Designing a nanobody against a Bacteroidota general stress protein

The target is a general stress protein from Bacteroidota, or possibly one domain of it. The binder is a 113-residue nanobody, numbered sequentially along its chain rather than by an antibody scheme.

Target sequence: MFHIMKTSEDLQAALDASQEKPIVIFKHSATCPFSAAAQIEVAHAKHDLDVYGIVLQYTPDLKMEIAEKLDVEHQSPQAITVYKGKAVNHYWRGDIQERTLKNEVKELTEA

Starting nanobody: QVQLQESGGGLVQPGGSLRLSCAASGTSYRLYSMGWYRQAPGKERELVASIRIFRPPKYAESVEGRFTISRDNVKNTLYLQMNSLKPEDTAMYYCRDHITESWGQGTQVTVSS

Here is the predicted structure of the unmutated complex.
Amino acid sequence: MFHIMKTSEDLQAALDASQEKPIVIFKHSATCPFSAAAQIEVAHAKHDLDVYGIVLQYTPDLKMEIAEKLDVEHQSPQAITVYKGKAVNHYWRGDIQERTLKNEVKELTEA
Amino acid sequence: QVQLQESGGGLVQPGGSLRLSCAASGTSYRLYSMGWYRQAPGKERELVASIRIFRPPKYAESVEGRFTISRDNVKNTLYLQMNSLKPEDTAMYYCRDHITESWGQGTQVTVSS
């Protein structure tokens, strides 16, 4: 599933959803080649994962709120794995990979 | 991509001890789900010990009580303390990050009198 976040309420809904299972927050830059490559990876991952995305050009305040609430320095592009309201990990540029995101969500949910 | 480098292998007598290290570099993301694997000649690679987030370490039955897996978050290094070594522990030992599925190149452990 893919959800677009535009407001603080959208971010809070994502953090609330993370209490039940891991989610991915994805920060996308509309004009960056690294972000275009990352978007392809995320587009494949969203078939199995819950992804909450922002487009950085349209939500400048939200990118900093995410960094502050999750205690993760802002990067562009960035994928953040969130579980129980806390960042477990974060990935930048070429480290944003479908396989990595799926493996991490699986690791967090399996006994 | 993460780079994993094992060290600390060598030749040791039965009953001896070795400490293996796996230094991780080349990434800023956390490495919290990792393991040690080994492969003896003619055998398949097998899990020896693993460390996971929120769960106790897991060990192969053949090494339980003798081997201890641990991690130093400051040095970003995974360890395997191997005590009471037996000839059957002779193998190439590999470090793995389970999230990225990356492997190190291995370090040889030989237990022989």
């Amino acid at each position: 599933m893919f959800h677009i976040m535009k407001t603080s309420e959208d971010l809070q809904a994502a953090l609330d959803a993370s209490q039940e299972k891991p989610i991915v927050i994805f920060k996308h830059s509309a004009t960056c080649p690294f972000s275009a490559a990352a978007q392809i990876e995320v587009a494949h991952a969203k078939h199995d994962l819950d992804v909450y995305g922002i487009v950085l050009q349209y939500t400048p305040d939200l990118k900093m709120e995410i960094a502050e609430k999750l205690d993760v320095e802002h990067q562009s592009p960035q994928a953040i794995t969130v579980y129980k309201g806390k960042a477990v990990n974060h990935y930048w540029r070429g480290d944003i990979q479908e396989r990595t995101l799926k493996n991490e969500v699986k690791e967090l949910t399996e006994a | 991509q993460v780079q994993l480098q094992e060290s600390g292998g060598g030749l040791v007598q039965p009953g001896g001890s070795l400490r293996l290290s796996c230094a991780a570099s080349g990434t800023s993301y956390r490495l919290y789900s990792m393991g040690w694997y080994r492969q003896a000649p003619g055998k398949e690679r097998e899990l020896v010990a693993s460390i996971r987030i929120f769960r106790p370490p897991k060990y192969a039955e053949s090494v339980e009580g003798r081997f201890t897996i641990s991690r130093d978050n400051v040095k970003n290094t995974l360890y395997l303390q191997m005590n009471s070594l037996k000839p059957e522990d002779t193998a190439m030992y590999y470090c793995r990050d389970h999230i990225t599925e990356s492997w190190g190149q291995g370090t040889q452990v030989t237990v022989s009198s």

The structures and binding effects here are all computed, not measured, and could be mistaken.

The starting design sits across a strand and the last helix of the target. In CDR1, Y29 rests on target Y91 and D95, R30 hydrogen-bonds to target V88 and N89, and Y32 and S33 bond to the helix's E104 and E107, respectively. From CDR2, R52 pairs with target E107 and, along with R55, reaches the target's tail. From CDR3, I99 and E101 meet the helix between target R99 and E107. Each step mutates the working design, meaning the best one so far.

Step 1. T27I and Y29D alter CDR1, where T27 grazes target D95 and Y29 lies against Y91 and D95. With both in place, predicted binding falls sharply. No reliable binding pose emerges. Replacing an aromatic ring with a negative charge beside D95 is a plausible cause, though T27I may contribute.

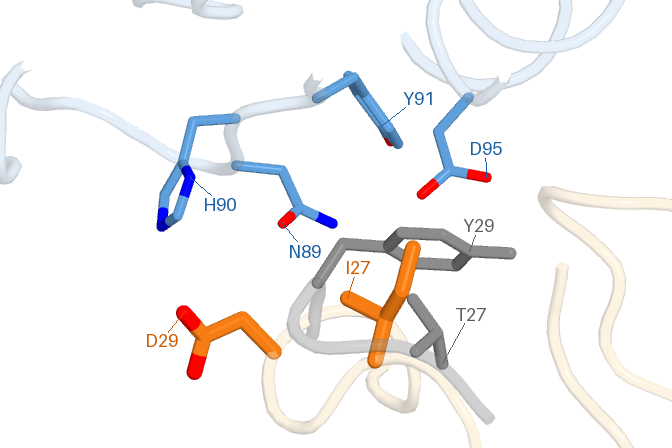
Y29D and T27I, laid onto the earlier pose near target N89, H90, Y91 and D95, with old side chains gray, new ones orange and target residues blue. The close-ups each come from a single predicted structure, whose polar contacts are dashed; the description keeps to bonds found in a majority of the models.

Step 2. S33K replaces a serine that sits against target E107 and hydrogen-bonds to it. Introduced into the binder, it gives a predicted affinity that is severely compromised. The nanobody has no dependable placement. Lysine complements glutamate in charge, but it is probably too long for a spot that serine fits closely.

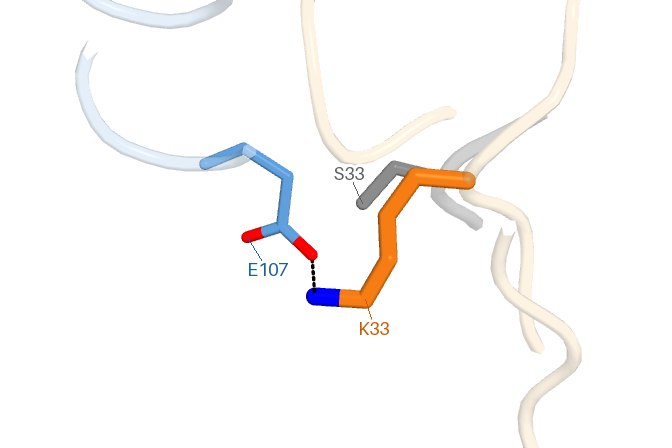
S33K beside target E107.

Step 3. The change is R55Y, at an arginine that bonds to the backbone of target E110 and touches A111. The modelled hold on the target gets looser. Tyrosine bonds to the backbone of target L108 instead, and binder F54 meets that leucine, but binder Y32 loses target E104 and R52 lies less snugly against E107. A flexible, positive side chain may suit this acidic region better than a ring.

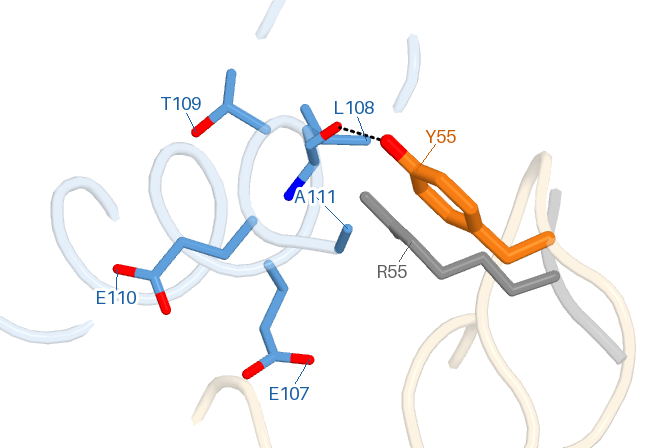
R55Y with target residues E107 through A111.

Step 4. R55K puts lysine in place of the same arginine, next to target E110 and A111. Compared with the working design, this variant is predicted to bind about equally well. Lysine bonds to the backbone of both residues, while binder R52 gives up its bonds to them. Keeping the charge and reach seems to be enough, but with no gain, arginine stays.

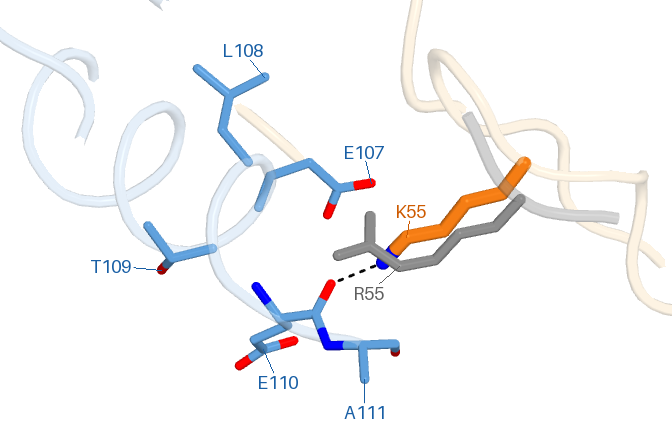
R55K with target residues E107 through A111.

Step 5. S33P, R52Y and I99M arrive together. All three original residues touch target E107, with R52 forming a salt bridge to it, and I99 also contacts target N103 and E104. For this variant, computed affinity falls steeply. No trustworthy pose is found. Proline cannot supply serine's hydrogen bond, nor tyrosine the salt bridge, but the blame cannot be divided among the three.

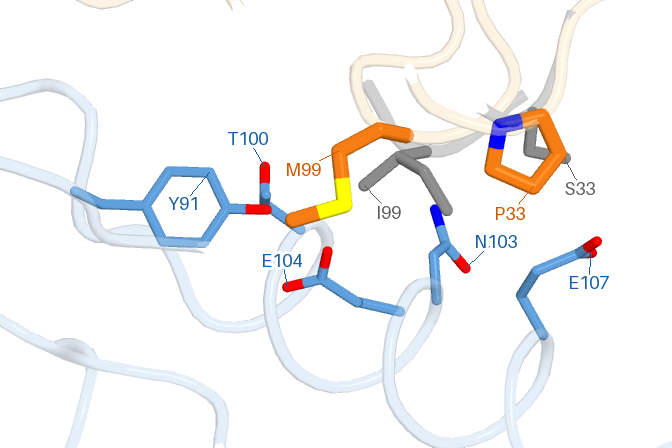
I99M and S33P, laid onto the earlier pose near target N103, E104 and E107.

Step 6. R30F, F54N and I99Q span all three loops. R30 bonds to the target strand at V88 and N89, F54 skims target Y83 and L108, and I99 leans on the helix. With these in place, predicted binding drops a long way. The complex is too uncertain to read contacts from. Losing arginine's side-chain bond or isoleucine's nonpolar surface could each matter.

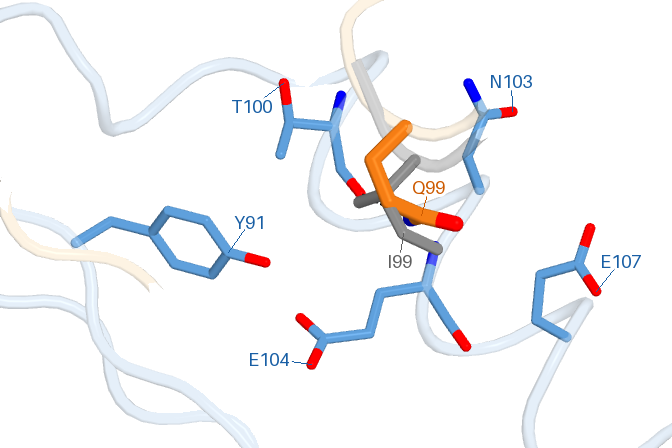
I99Q near target T100, N103, E104 and E107.

Step 7. S33H and R52M replace the binder's hydrogen-bond and salt-bridge partners for target E107. Introduced together, they leave the expected affinity badly compromised. No convincing pose forms. Histidine may crowd the glutamate, as suspected for lysine, and methionine cannot balance its charge.

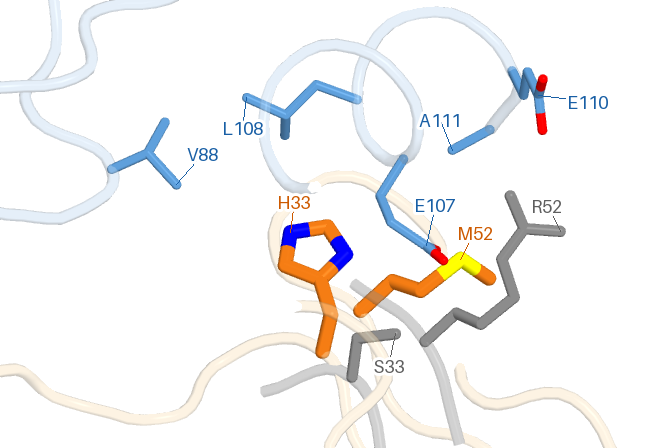
R52M and S33H near target V88, E107, L108 and E110.

Step 8. The changes are R30H, R55I and I99F, at residues that contact the target's strand, tail and helix, respectively. The predicted hold becomes far looser. The nanobody's position is unresolved. Two long, positive hydrogen-bond donors are gone and a bulky ring faces the helix, any of which might be responsible.

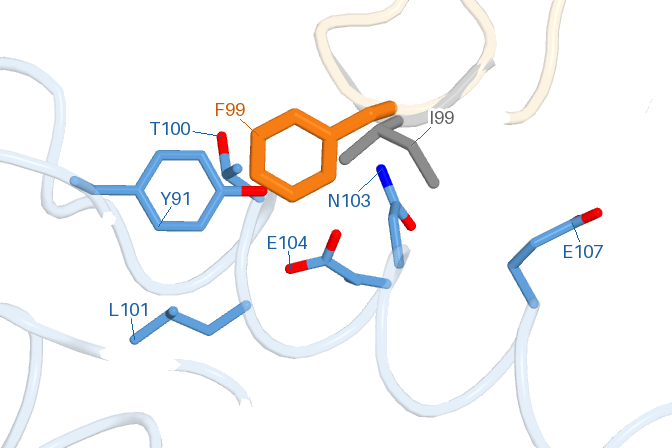
I99F, laid onto the earlier pose near target T100, N103, E104 and E107.

Step 9. R52N shortens the arginine that pairs with target E107 and bonds to the backbone of E110 and A111. Next to the working design, the variant is predicted to bind worse. Asparagine still hydrogen-bonds to E107, and binder R55 takes up a salt bridge with it. That apparently falls short of replacing arginine's charge and close fit at position 52.

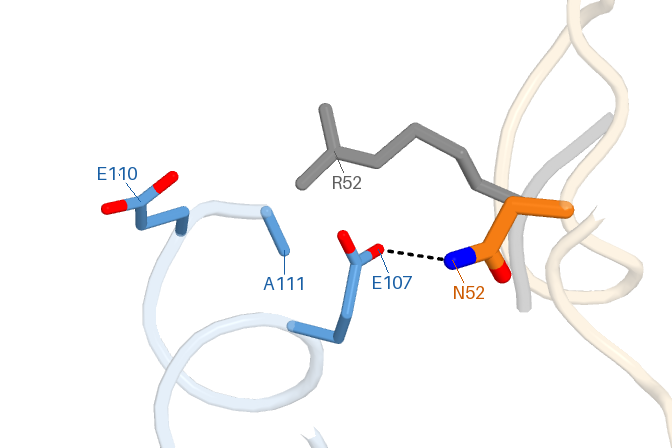
R52N with target E107, E110 and A111.

Step 10. H98F changes a CDR3 residue that only brushes target N103. For this variant, predicted affinity rises, and it becomes the working design. Phenylalanine makes just as little contact. The differences appear in CDR2, where I53 now meets target E107 and L108, F54 meets A111, and R52 lets go of the tail's backbone. The effect looks indirect, perhaps through how the nanobody is seated.

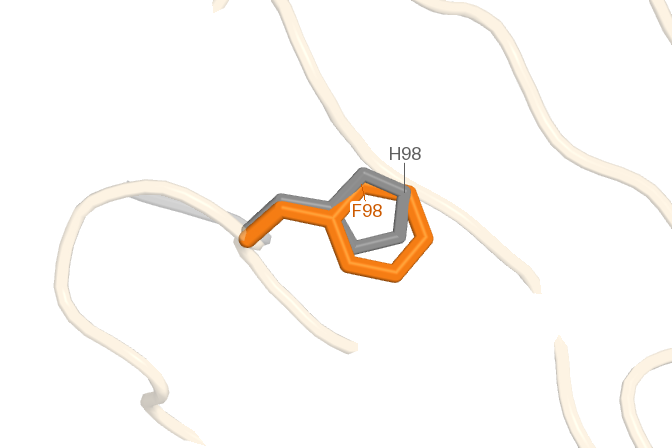
H98F, with no target residue close enough to be drawn.

Step 11. R30H, Y32M and E101D come as a set. R30 bonds to the target strand, Y32 covers target V88 and bonds to E104, and E101 pairs with target R99 and bonds to N103. With all three in place, modelled binding falls heavily. No reliable pose remains. Methionine lacks tyrosine's hydroxyl and the other two replacements are shorter, so several polar links may fail at once.

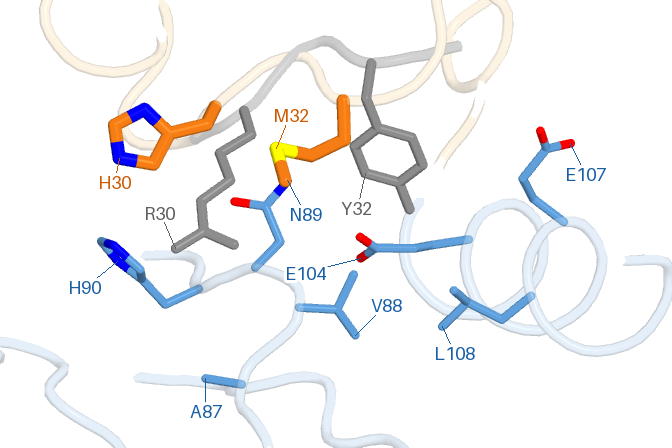
Y32M and R30H near target V88, N89, E104 and E107.

Step 12. G26D gives a side chain to a CDR1 glycine that has no lasting contact with the target. Introduced into the binder, it improves the predicted affinity and is carried forward. The aspartate makes no lasting contact either. Binder Y29 trades target D95 for N89, R30 settles against target V88, and I53 leaves target L108 while gaining a backbone hydrogen bond to E107. Replacing a flexible glycine may steady the loop, though the contacts do not establish this.

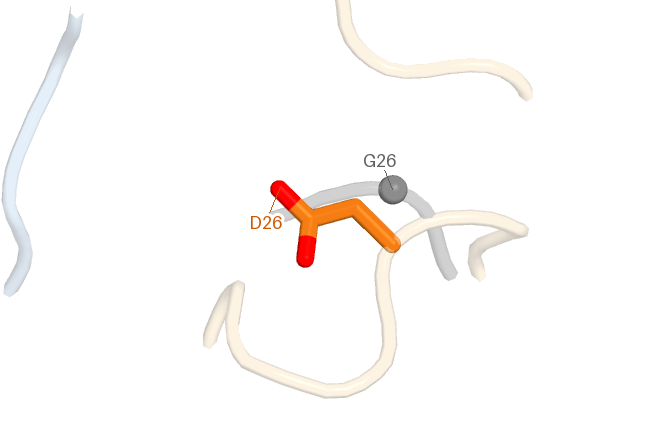
G26D, with the old binder laid onto the new pose and no target residue close enough to be drawn.

Step 13. The changes are I53L and P57I in CDR2. I53 touches target E107 and bonds to it through its own backbone, while P57 makes no consistent contact. The computed hold gets tighter, and both mutations join the working design. Leucine keeps the bond and lies against target L108, binder F54 picks up target T109, and I57 stays off the interface. A better nonpolar fit or a loop freed of proline could explain the gain.

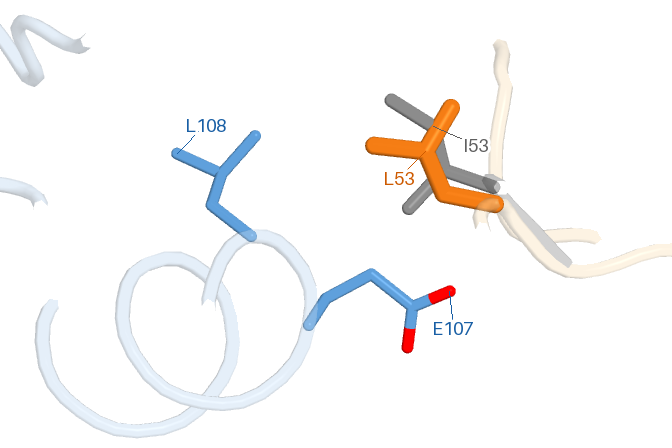
I53L beside target E107 and L108.

Step 14. S28T, L53Y and F54A are made together. S28 lightly touches target N89 and H90, L53 contacts E107 and L108, and F54 lies along L108, T109 and E110. Next to the working design, this variant is predicted to bind better, and it takes over. T28 hydrogen-bonds to target H90. Y53 keeps the backbone bond and spreads over target Y83, E107, L108 and A111, while A54 hardly reaches the target. Binder R55 gains a salt bridge and a hydrogen bond to target E107. Shifting the ring from 54 to 53 may cover this patch better, though the three mutations share the result.

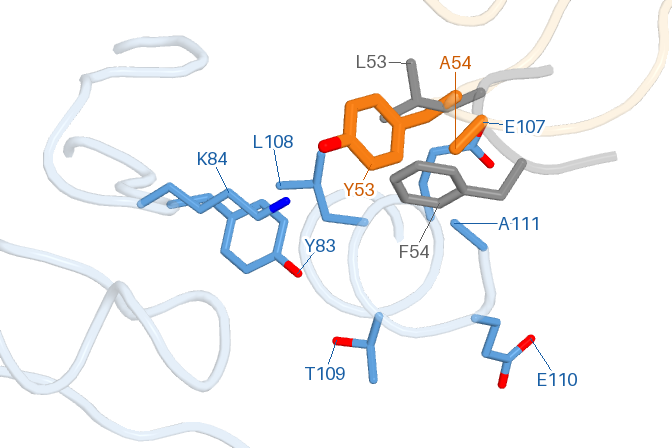
L53Y and F54A near target Y83, E107, L108 and A111.

Step 15. R30H, R52D and E101D replace the binder residues that bond to the target strand, pair with target E107 and pair with target R99, respectively. For this variant, predicted affinity plunges. No credible pose is found. D52 would bring a negative charge up to E107, making repulsion a likely contributor, but the other two mutations are not cleared.

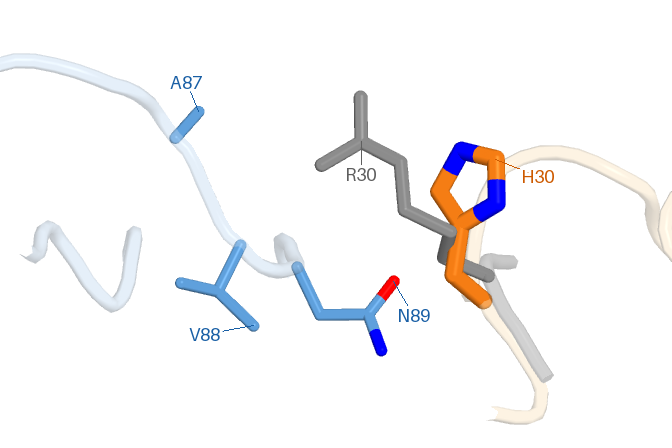
R30H, laid onto the earlier pose near target A87, V88 and N89.

Step 16. Y53L puts leucine back in place of the tyrosine covering target Y83, E107, L108 and A111. With it in place, predicted binding falls, so tyrosine stays. Leucine keeps three of those partners but misses Y83, and binder R55 moves its salt bridge from target E107 to E110. This single mutation shows that tyrosine contributes in this setting, probably by reaching Y83 and helping to position R55.

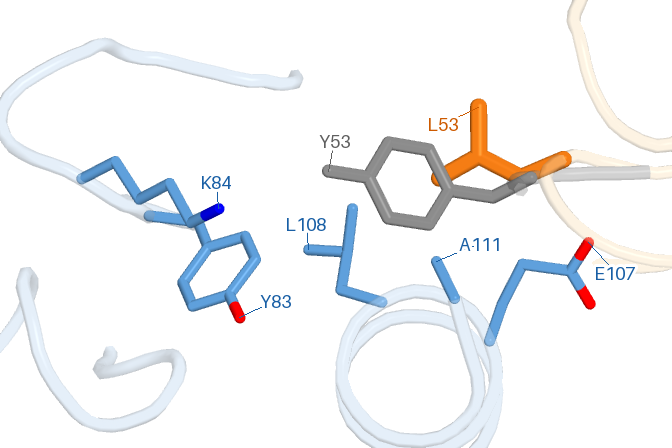
Y53L near target Y83, E107, L108 and A111.

The best design overall comes from step 14 and carries G26D, S28T, I53Y, F54A, P57I and H98F. It is predicted to bind far better than the starting design, with a confidently modelled interface.

Final nanobody: QVQLQESGGGLVQPGGSLRLSCAASDTTYRLYSMGWYRQAPGKERELVASIRYARPIKYAESVEGRFTISRDNVKNTLYLQMNSLKPEDTAMYYCRDFITESWGQGTQVTVSS

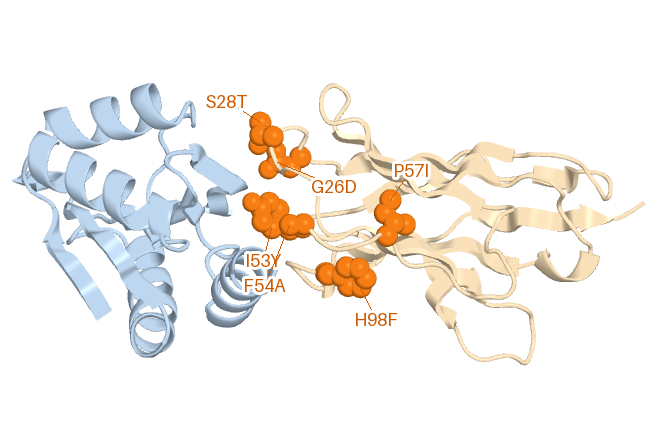
The whole final complex, with the target pale blue, the binder pale orange and side chains that differ from the start as orange spheres.

The predictions favor a binder built around target E107, with a small hydrogen-bonding serine at binder position 33, arginine at 52 and a long, positive side chain at 55. Lysine matches arginine at 55 in the starting design. They also favor tyrosine at 53, covering the patch around target Y83 and L108.

Binder Y29, R30 and Y32 supply rings and hydrogen bonds along the target strand, joined by T28 at target H90. Against the helix, nonpolar I99 rests on target E104 and E107, and binder E101 pairs with target R99. Replacements at 29, 30, 32, 99 and 101 appear only in combinations, all with much weaker predicted binding, so keeping them is prudent although their individual worth is unknown. Outside the main contacts, the predictions favor aspartate at 26 and phenylalanine at 98.

They argue against bulk at 33, giving up the positive charge at 52 or 55, shrinking the tyrosine at 53 and, more tentatively, placing acidic side chains against target D95 or E107.